# Designing an antibody Fv against a PqqD family protein

Target, a PqqD family protein from a Gammaproteobacteria bacterium (residues unprefixed): MADYDLAMTVTRHIALSPKAICQEVHGEMVILDMESEQYFSLNEVGSKLWRLLESDSNLSLAIIGLLDQYEVEGNQLRRDVELLVAELISAGLVSESHVAN

Starting Fv (heavy chain H: and light chain L:, each numbered sequentially): VH: EVQLVESGGGLVQPGGSLRLSCATSGFNFSTYFMSWVRQAPGKGLVWIGEVSVSGDDANYTPSLKDQFTISRDNAKNTLYLQMNSLRAEDTAVYYCTRPGARFLDNYNGNKDYWGQGTLVTVSS VL: DIQMTQSPSSLSASVGDRVTITCRASQDISKYLNWYQQKPGKAPKLLIYYADKLASGVPSRFSGSGSGTDFTFTISSLQPEDIATYYCQQDYDSVYTFGQGTKLEIK

Predicted starting complex, target first:
Amino acid sequence: MADYDLAMTVTRHIALSPKAICQEVHGEMVILDMESEQYFSLNEVGSKLWRLLESDSNLSLAIIGLLDQYEVEGNQLRRDVELLVAELISAGLVSESHVAN
Amino acid sequence: EVQLVESGGGLVQPGGSLRLSCATSGFNFSTYFMSWVRQAPGKGLVWIGEVSVSGDDANYTPSLKDQFTISRDNAKNTLYLQMNSLRAEDTAVYYCTRPGARFLDNYNGNKDYWGQGTLVTVSS
Amino acid sequence: DIQMTQSPSSLSASVGDRVTITCRASQDISKYLNWYQQKPGKAPKLLIYYADKLASGVPSRFSGSGSGTDFTFTISSLQPEDIATYYCQQDYDSVYTFGQGTKLEIK
Repeated sequence: MADYDLAMTVTRHIALSPKAICQEVHGEMVILDMESEQYFSLNEVGSKLWRLLESDSNLSLAIIGLLDQYEVEGNQLRRDVELLVAELISAGLVSESHVAN
Repeated sequence: EVQLVESGGGLVQPGGSLRLSCATSGFNFSTYFMSWVRQAPGKGLVWIGEVSVSGDDANYTPSLKDQFTISRDNAKNTLYLQMNSLRAEDTAVYYCTRPGARFLDNYNGNKDYWGQGTLVTVSS
Repeated sequence: DIQMTQSPSSLSASVGDRVTITCRASQDISKYLNWYQQKPGKAPKLLIYYADKLASGVPSRFSGSGSGTDFTFTISSLQPEDIATYYCQQDYDSVYTFGQGTKLEIK
């Protein structure tokens, strides 16, 4: 028997770390974490996501914004975003919080 | 250090079933998609499928969909592959993988991770 | 499914040679194409991702190029430790596929 809970949904928020140093290089965003000395680059789509999250931390709205701009399979985009967020959290470049709806 | 360790391989008769496990450590397992890849002896790599972070959704190579089920237990940091109705052609090394994000480069670490594999032999 | 066709299936070259392997996708996959190296008895190792980006710790003699349907993997100066089978793999759609592999031998 599968239990299904219709309880309150949550809104996921992705906050960018103020300690992350960002610079655009040749159309890709490069991010340096000053504490770990780790650095990353985001391709064009990843950079767009970062900018969307800068303006509004609501992850669902950022995904919708990407889907509106790119003709990409929605399941693939959601997978890409989840993996990106996981790596950014692991690196301390973003944090996730939830807001009850 | 990220570690992926497969287990549960061995000899199984045709028509039989087997469940493989992949024990993971060194990363937050519950936030990553996980996947399985196999390689028959002397043959190429075949992607089997992957499972979402919650385990609620999985995606498979279509020809394998009816035979294999990928699942996960986030409380145990373990990925599973249930294999049913096994045939000789399913003899292979089975690899657990953590795929990398397509949008991001981590210059100081690996993009994806692979286990060492576990051998499944389907023979009478 | 997106089919990936590698060429050649095998090749033999001398140390110091420039080696080229090609991969063709059955549809446009943009730059979502990876190259893996697999040595006997080992798991595959990612060398190139997003068609032309070098994975961490990979020697600069390895490179990739291409976009759309046609992709090239190059070893600029073959070394003895480069004996392996090389695979291309697309991660453009939700069902990933590998090429059949190219076995590289040193003569």

Every structure and outcome here comes from computation, with no affinity measured.

## 1. H:R102P + H:D105F

Q: In CDR-H3, H:R102 forms a salt bridge with D80, and H:D105 makes a backbone hydrogen bond with S41. How does H:R102P + H:D105F compare with the starting design, our first template?

A: The calculation strongly disfavors it and cannot place it reliably on the target. Proline removes the charge and restricts the backbone, while phenylalanine adds bulk. Either could be responsible.

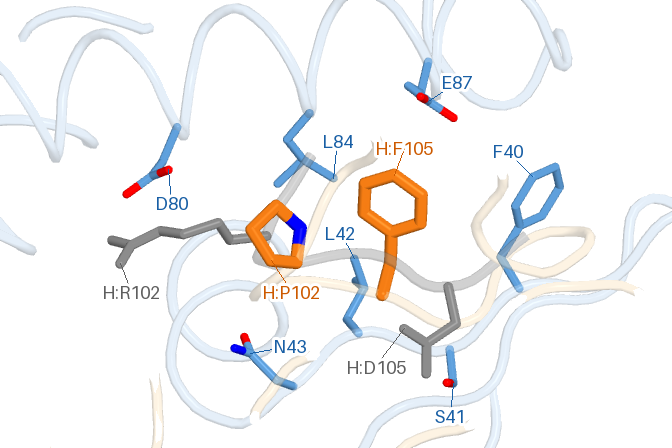
H:R102P + H:D105F overlaid on the template's pose near S41 and D80, with old side chains gray, new ones orange and target residues blue. Each close-up shows one of several predicted models, with close polar atoms joined by dashes; the discussion ignores those that don't recur across predictions.

## 2. H:R102I + L:S94Q

Q: H:R102 pairs with D80, while L:S94 in CDR-L3 only grazes Q76. What does H:R102I + L:S94Q do?

A: This variant is favored and becomes the template. The Fv shifts, and H:I102 rests against Q76 and R79, its backbone hydrogen-bonding to D80. The longer L:Q94 hydrogen-bonds to N75. These contacts may offset the lost salt bridge, but neither edit can be credited alone.

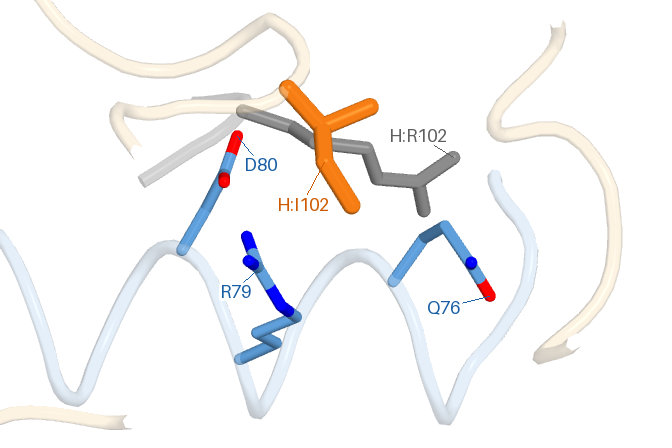
H:R102I beside Q76, R79 and D80.

## 3. H:P99I + L:Y96M

Q: H:P99 in CDR-H3 leans against R79, and L:Y96 in CDR-L3 hydrogen-bonds to it. How does H:P99I + L:Y96M fare?

A: It is heavily disfavored. H:I99 still meets R79, but H:R98 loses its salt bridge with E87 as the pose moves, and L:M96 hardly reaches R79. Losing the tyrosine hydroxyl, the proline's rigidity or both could explain the result.

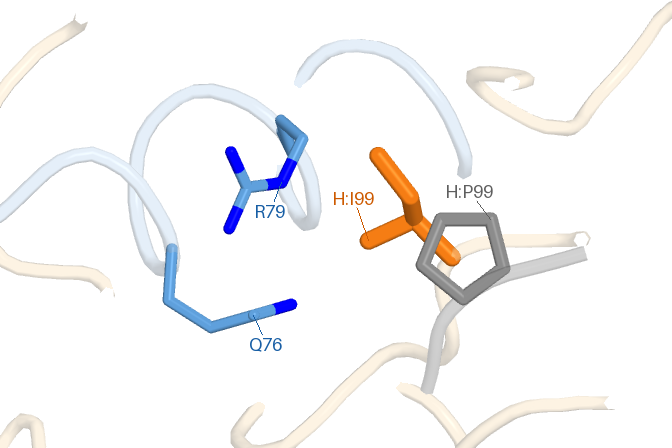
H:P99I with Q76 and R79.

## 4. H:A101P

Q: H:A101 in CDR-H3 only brushes D80 and L83. What follows from H:A101P?

A: The calculation disfavors it. Proline makes the same faint contacts, while others are gained and lost elsewhere. The contacts give no clear cause, though proline may constrain the loop awkwardly.

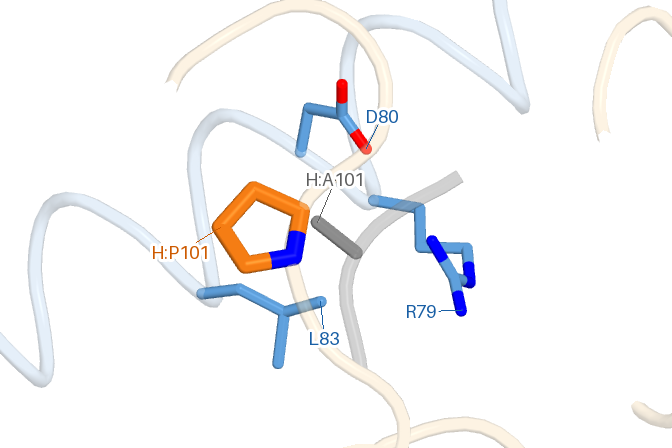
H:A101P near R79, D80 and L83.

## 5. H:I102K + L:Y92N

Q: H:I102 lies against Q76 and R79 with a backbone hydrogen bond to D80, and L:Y92 in CDR-L3 skims E73 and Q76. How does H:I102K + L:Y92N compare?

A: Strongly favored, it becomes the template. In a shifted pose, H:K102 forms a salt bridge with D80, H:A101 settles against L83 and L84, and H:F103 regains a backbone hydrogen bond with N43, although the H:R98 bridge to E87 is lost. L:N92 only grazes Q76. Charge pairing is a plausible reason, but removing the tyrosine may also contribute.

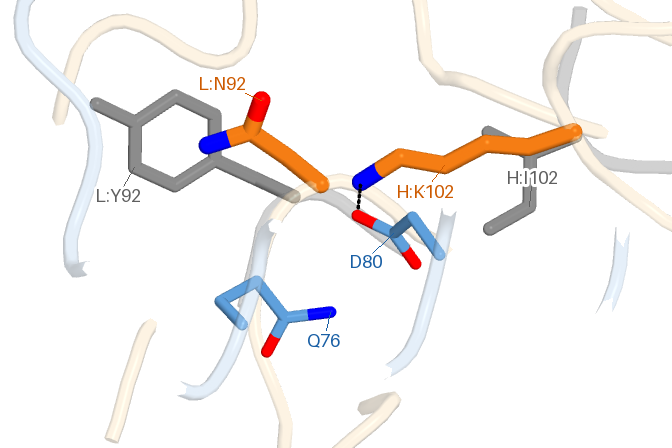
H:I102K + L:Y92N with Q76 and D80.

## 6. H:E50W

Q: H:E50 in CDR-H2 makes a salt bridge with R79. What is the effect of H:E50W?

A: The variant is strongly disfavored. Tryptophan finds no lasting target contact, and H:A101 leaves L83 and L84. R79 appears better served by a carboxylate than by a bulky neutral ring.

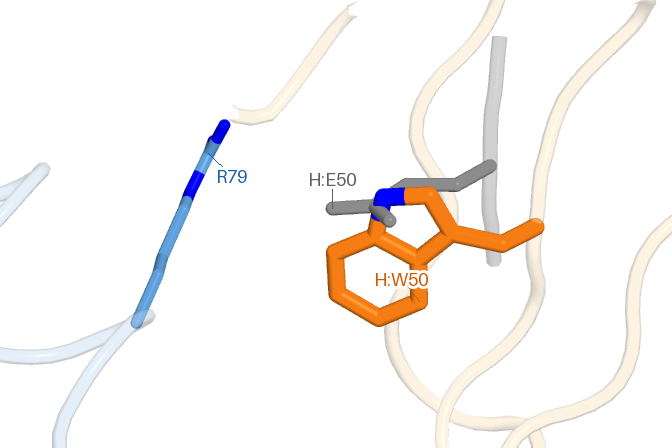
H:E50W and R79.

## 7. H:L104T

Q: H:L104 in CDR-H3 nestles among F40, L42, L84 and E87. How does H:L104T fare?

A: The calculation disfavors it by a wide margin. Threonine hydrogen-bonds to the S41 backbone but, of leucine's partners, keeps only L84. A short polar side chain probably covers this largely hydrophobic patch poorly.

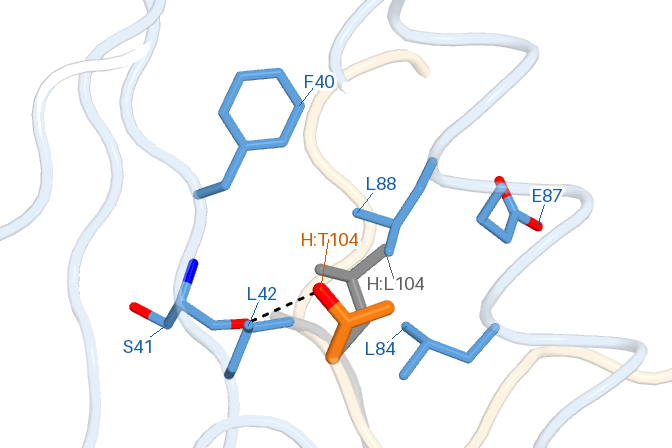
H:L104T among F40, S41, L42, L84 and E87.

## 8. H:L104Y + H:Y107F

Q: H:L104 occupies that same patch, while H:Y107 lies along Y39, F40 and S41, hydrogen-bonding to S41. What about H:L104Y + H:Y107F?

A: This pair is strongly disfavored. H:Y104 keeps leucine's partners and adds L88, but H:F107 loses F40 and the hydrogen bond. Nearby, H:A101 loses L84 and H:F103 loses G46. The larger ring may disturb the loop's fit, though the missing hydroxyl at H:107 could also matter.

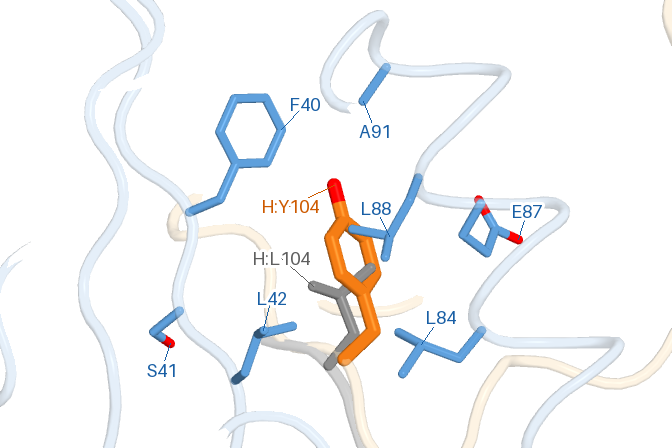
H:L104Y among F40, L42, L84, E87 and L88.

## 9. H:L104N + H:N108Q

Q: H:L104 contacts F40, L42, L84 and E87, while H:N108 touches Q38 and hydrogen-bonds to the Y39 backbone. What does H:L104N + H:N108Q give?

A: It is heavily disfavored, with no dependable binding pose predicted. Asparagine is near leucine's size but polar, so it probably suits the patch poorly. The share due to H:N108Q is unknown.

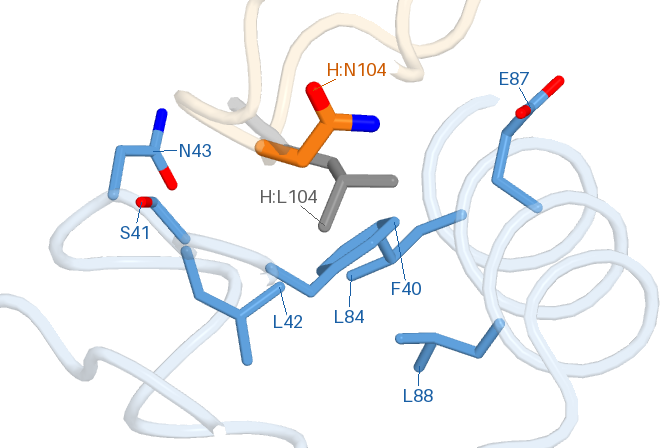
H:L104N near F40, L42, L84 and E87.

## 10. L:Y50F

Q: L:Y50 in CDR-L2 sits against N43. Does L:Y50F change the outcome?

A: The calculation is essentially indifferent, so the template stays. Phenylalanine keeps the N43 contact, suggesting that the hydroxyl adds little.

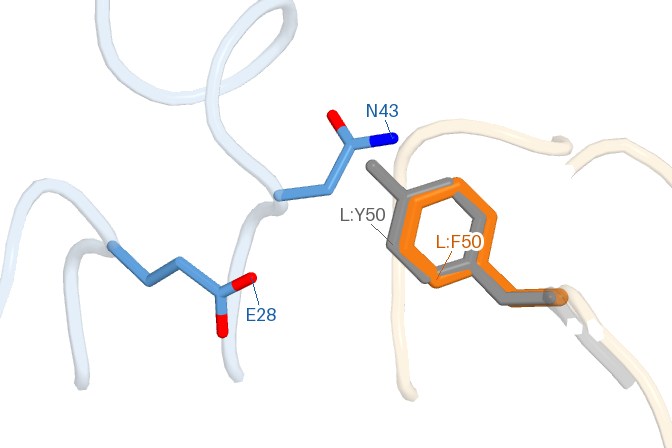
L:Y50F near E28 and N43.

## 11. H:D105Q

Q: H:D105 hydrogen-bonds to S41, including backbone to backbone, and lies near the acidic E28. How does H:D105Q compare?

A: The calculation favors it, making it the template. Glutamine keeps the backbone bond, hydrogen-bonds to E28 and extends to L42 and N43. The H:R98 bridge to E87 returns, though H:L104 loses F40 and L42. Replacing like-charge repulsion with a hydrogen bond is the likely benefit.

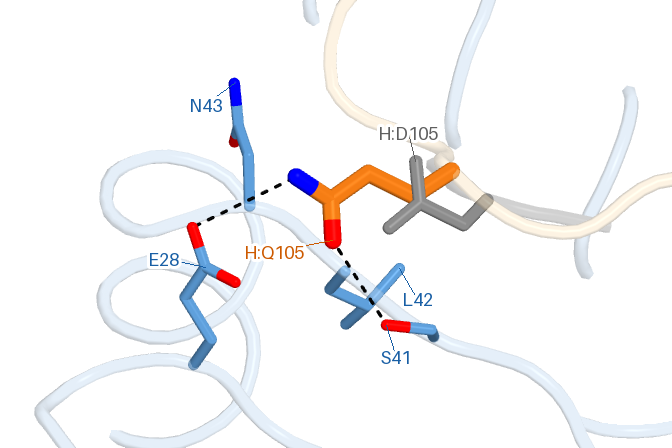
H:D105Q with E28, S41, L42 and N43.

## 12. H:G100N + H:N108P

Q: In CDR-H3, H:G100 lightly touches R79 and L83, and H:N108 hydrogen-bonds to Q38. What comes of H:G100N + H:N108P?

A: The pair is neither favored nor disfavored, and is not kept. H:N100 only brushes L83, and H:P108 has no persistent target contact. The Q38 bond seems dispensable, unless gains elsewhere mask its loss.

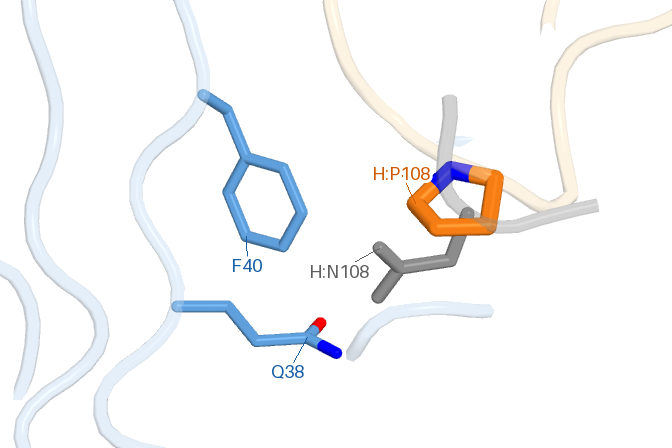
H:N108P near Q38 and F40.

## 13. H:K102N

Q: H:K102 forms a salt bridge with D80. How does H:K102N fare?

A: It is disfavored. The Fv shifts, leaving asparagine against L83 with a backbone hydrogen bond to E87, and the H:R98 bridge breaks. Lysine's reach and charge probably help hold this pose, although the earlier isoleucine variant shows that a neutral residue can be accommodated in another.

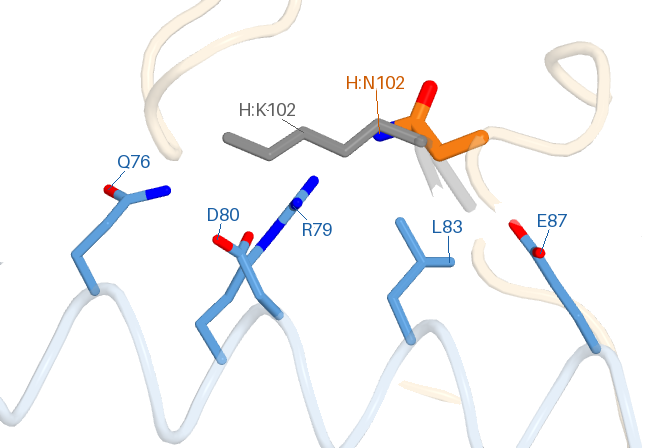
H:K102N near D80, L83 and E87.

## 14. H:P99Y + H:F103K

Q: H:P99 touches L83. H:F103 in CDR-H3 sits among N43, V45, G46, L77, D80 and L84, with a backbone hydrogen bond to N43. What does H:P99Y + H:F103K do?

A: The calculation strongly disfavors it. The pose changes, H:Y99 makes no stable target contact, and H:K103 has only a backbone hydrogen bond to E87. A charged side chain probably suits phenylalanine's largely nonpolar pocket badly, but replacing the proline may hurt too.

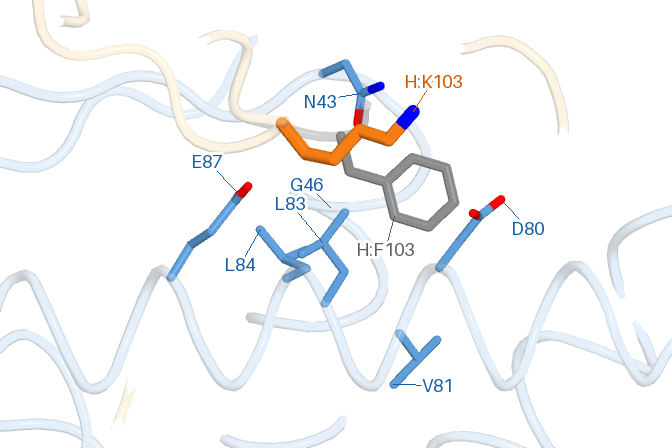
H:F103K near N43, G46, D80, L84 and E87.

## 15. H:F33Y + L:D93E

Q: H:F33 in CDR-H1 rests against R79 and L83, while L:D93 in CDR-L3 grazes Q76. How does H:F33Y + L:D93E compare?

A: The result is about even, and the template stands. H:Y33 keeps R79 and trades L83 for E82, while the longer L:E93 meets Q76 more fully. Both edits preserve the side chain's character, which may explain the tolerance.

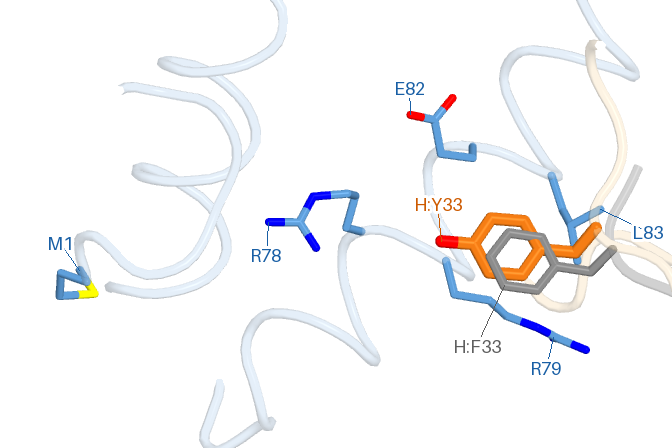
H:F33Y with R79, E82 and L83.

## 16. H:D56K + H:F103H

Q: H:D56 in CDR-H2 has no regular target contact, and H:F103 occupies the pocket lined by V45, G46, L77 and L84. What about H:D56K + H:F103H?

A: The variant is heavily disfavored. H:K56 also makes no lasting contact, while H:H103 merely skims D80. The Fv moves, and H:E50 loses R79. Histidine may be too small and polar for the pocket, though an indirect effect of the charge reversal cannot be excluded.

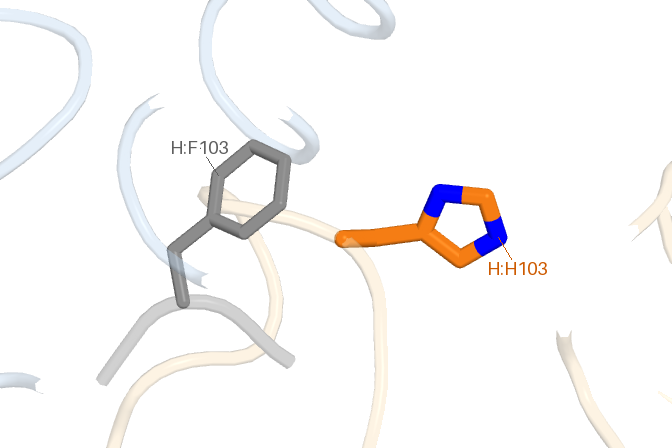
Close-up of H:F103H.

## 17. H:F103Y + H:Q105T

Q: H:F103 sits in its pocket, and H:Q105 hydrogen-bonds to E28 and the S41 backbone. What follows from H:F103Y + H:Q105T?

A: The calculation shows no real preference, so neither edit is kept. Tyrosine retains all of phenylalanine's contacts, and threonine hydrogen-bonds to both E28 and S41. A six-membered aromatic ring and a neutral hydrogen-bond donor seem to preserve the two roles.

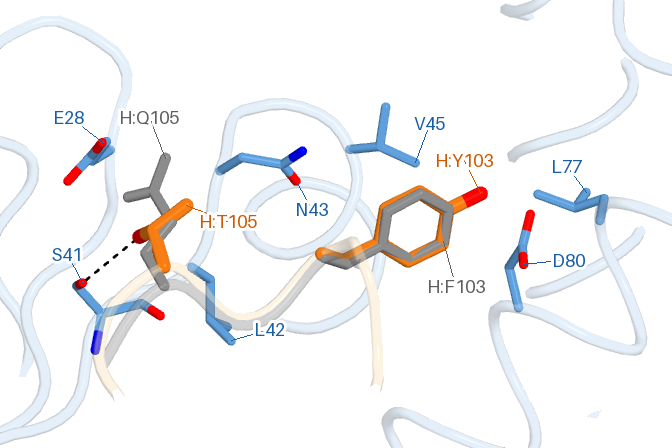
H:F103Y + H:Q105T with E28, S41, N43, V45, L77 and D80.

## 18. H:Y32F + H:Y107W

Q: H:Y32 in CDR-H1 lies against A86 and E87, while H:Y107 now only brushes E87. How does H:Y32F + H:Y107W fare?

A: It comes out level with the template and is not adopted. H:F32 keeps both contacts, suggesting that the ring suffices. H:W107 reaches F40, A91 and L93, but this added contact brings the pair no net advantage.

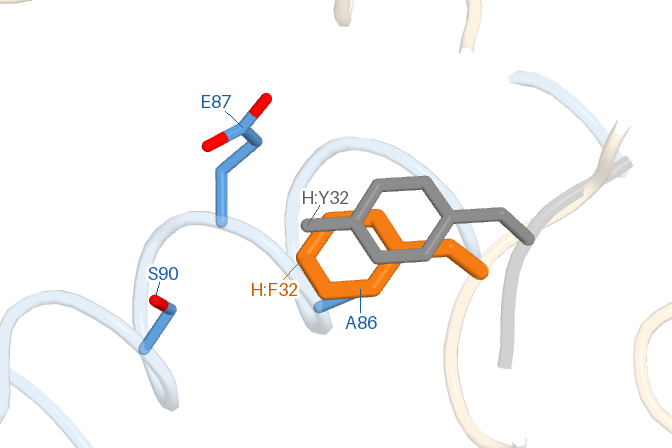
H:Y32F near A86, E87 and S90.

## What this target wants

The best design is variant 11, carrying H:R102K + H:D105Q + L:Y92N + L:S94Q. The calculation strongly favors it over the start and models its interface with confidence.

Final sequence: VH: EVQLVESGGGLVQPGGSLRLSCATSGFNFSTYFMSWVRQAPGKGLVWIGEVSVSGDDANYTPSLKDQFTISRDNAKNTLYLQMNSLRAEDTAVYYCTRPGAKFLQNYNGNKDYWGQGTLVTVSS VL: DIQMTQSPSSLSASVGDRVTITCRASQDISKYLNWYQQKPGKAPKLLIYYADKLASGVPSRFSGSGSGTDFTFTISSLQPEDIATYYCQQDNDQVYTFGQGTKLEIK

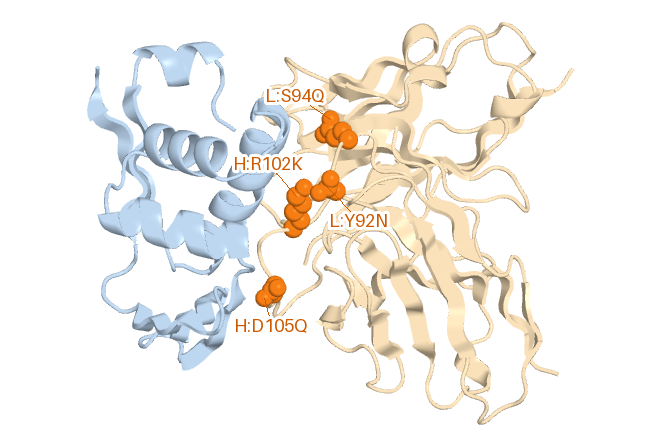
The final complex, with the target pale blue, the binder pale orange and side chains that differ from the start as orange spheres.

CDR-H3 carries most of the modelled interface, spanning the target's Q38–L42 strand and the helical surface from Q76 to E87. The predictions favor phenylalanine at H:103, with tyrosine tolerated, in the pocket formed by V45, G46, L77 and L84. They also favor leucine beside it at H:104, although that residue's final contacts narrow to E87 and its replacements were tried only on an earlier template.

Around this core, the predictions favor complementary charges: lysine at H:102 for D80 and glutamate at H:50 for R79. H:R98 also pairs with E87, but is never edited. Near E28, H:105 does best as a neutral hydrogen-bond donor that keeps the backbone pairing with S41. Aromatic rings at H:32, H:33 and L:50 appear to work with or without a hydroxyl.

The predictions argue against an acid facing E28, a bulky neutral residue at H:50, proline at H:101 and small polar residues at H:104. Evidence from paired edits also cautions against lysine or histidine at H:103, tyrosine at H:104, proline at H:102, and replacing H:P99 or L:Y96.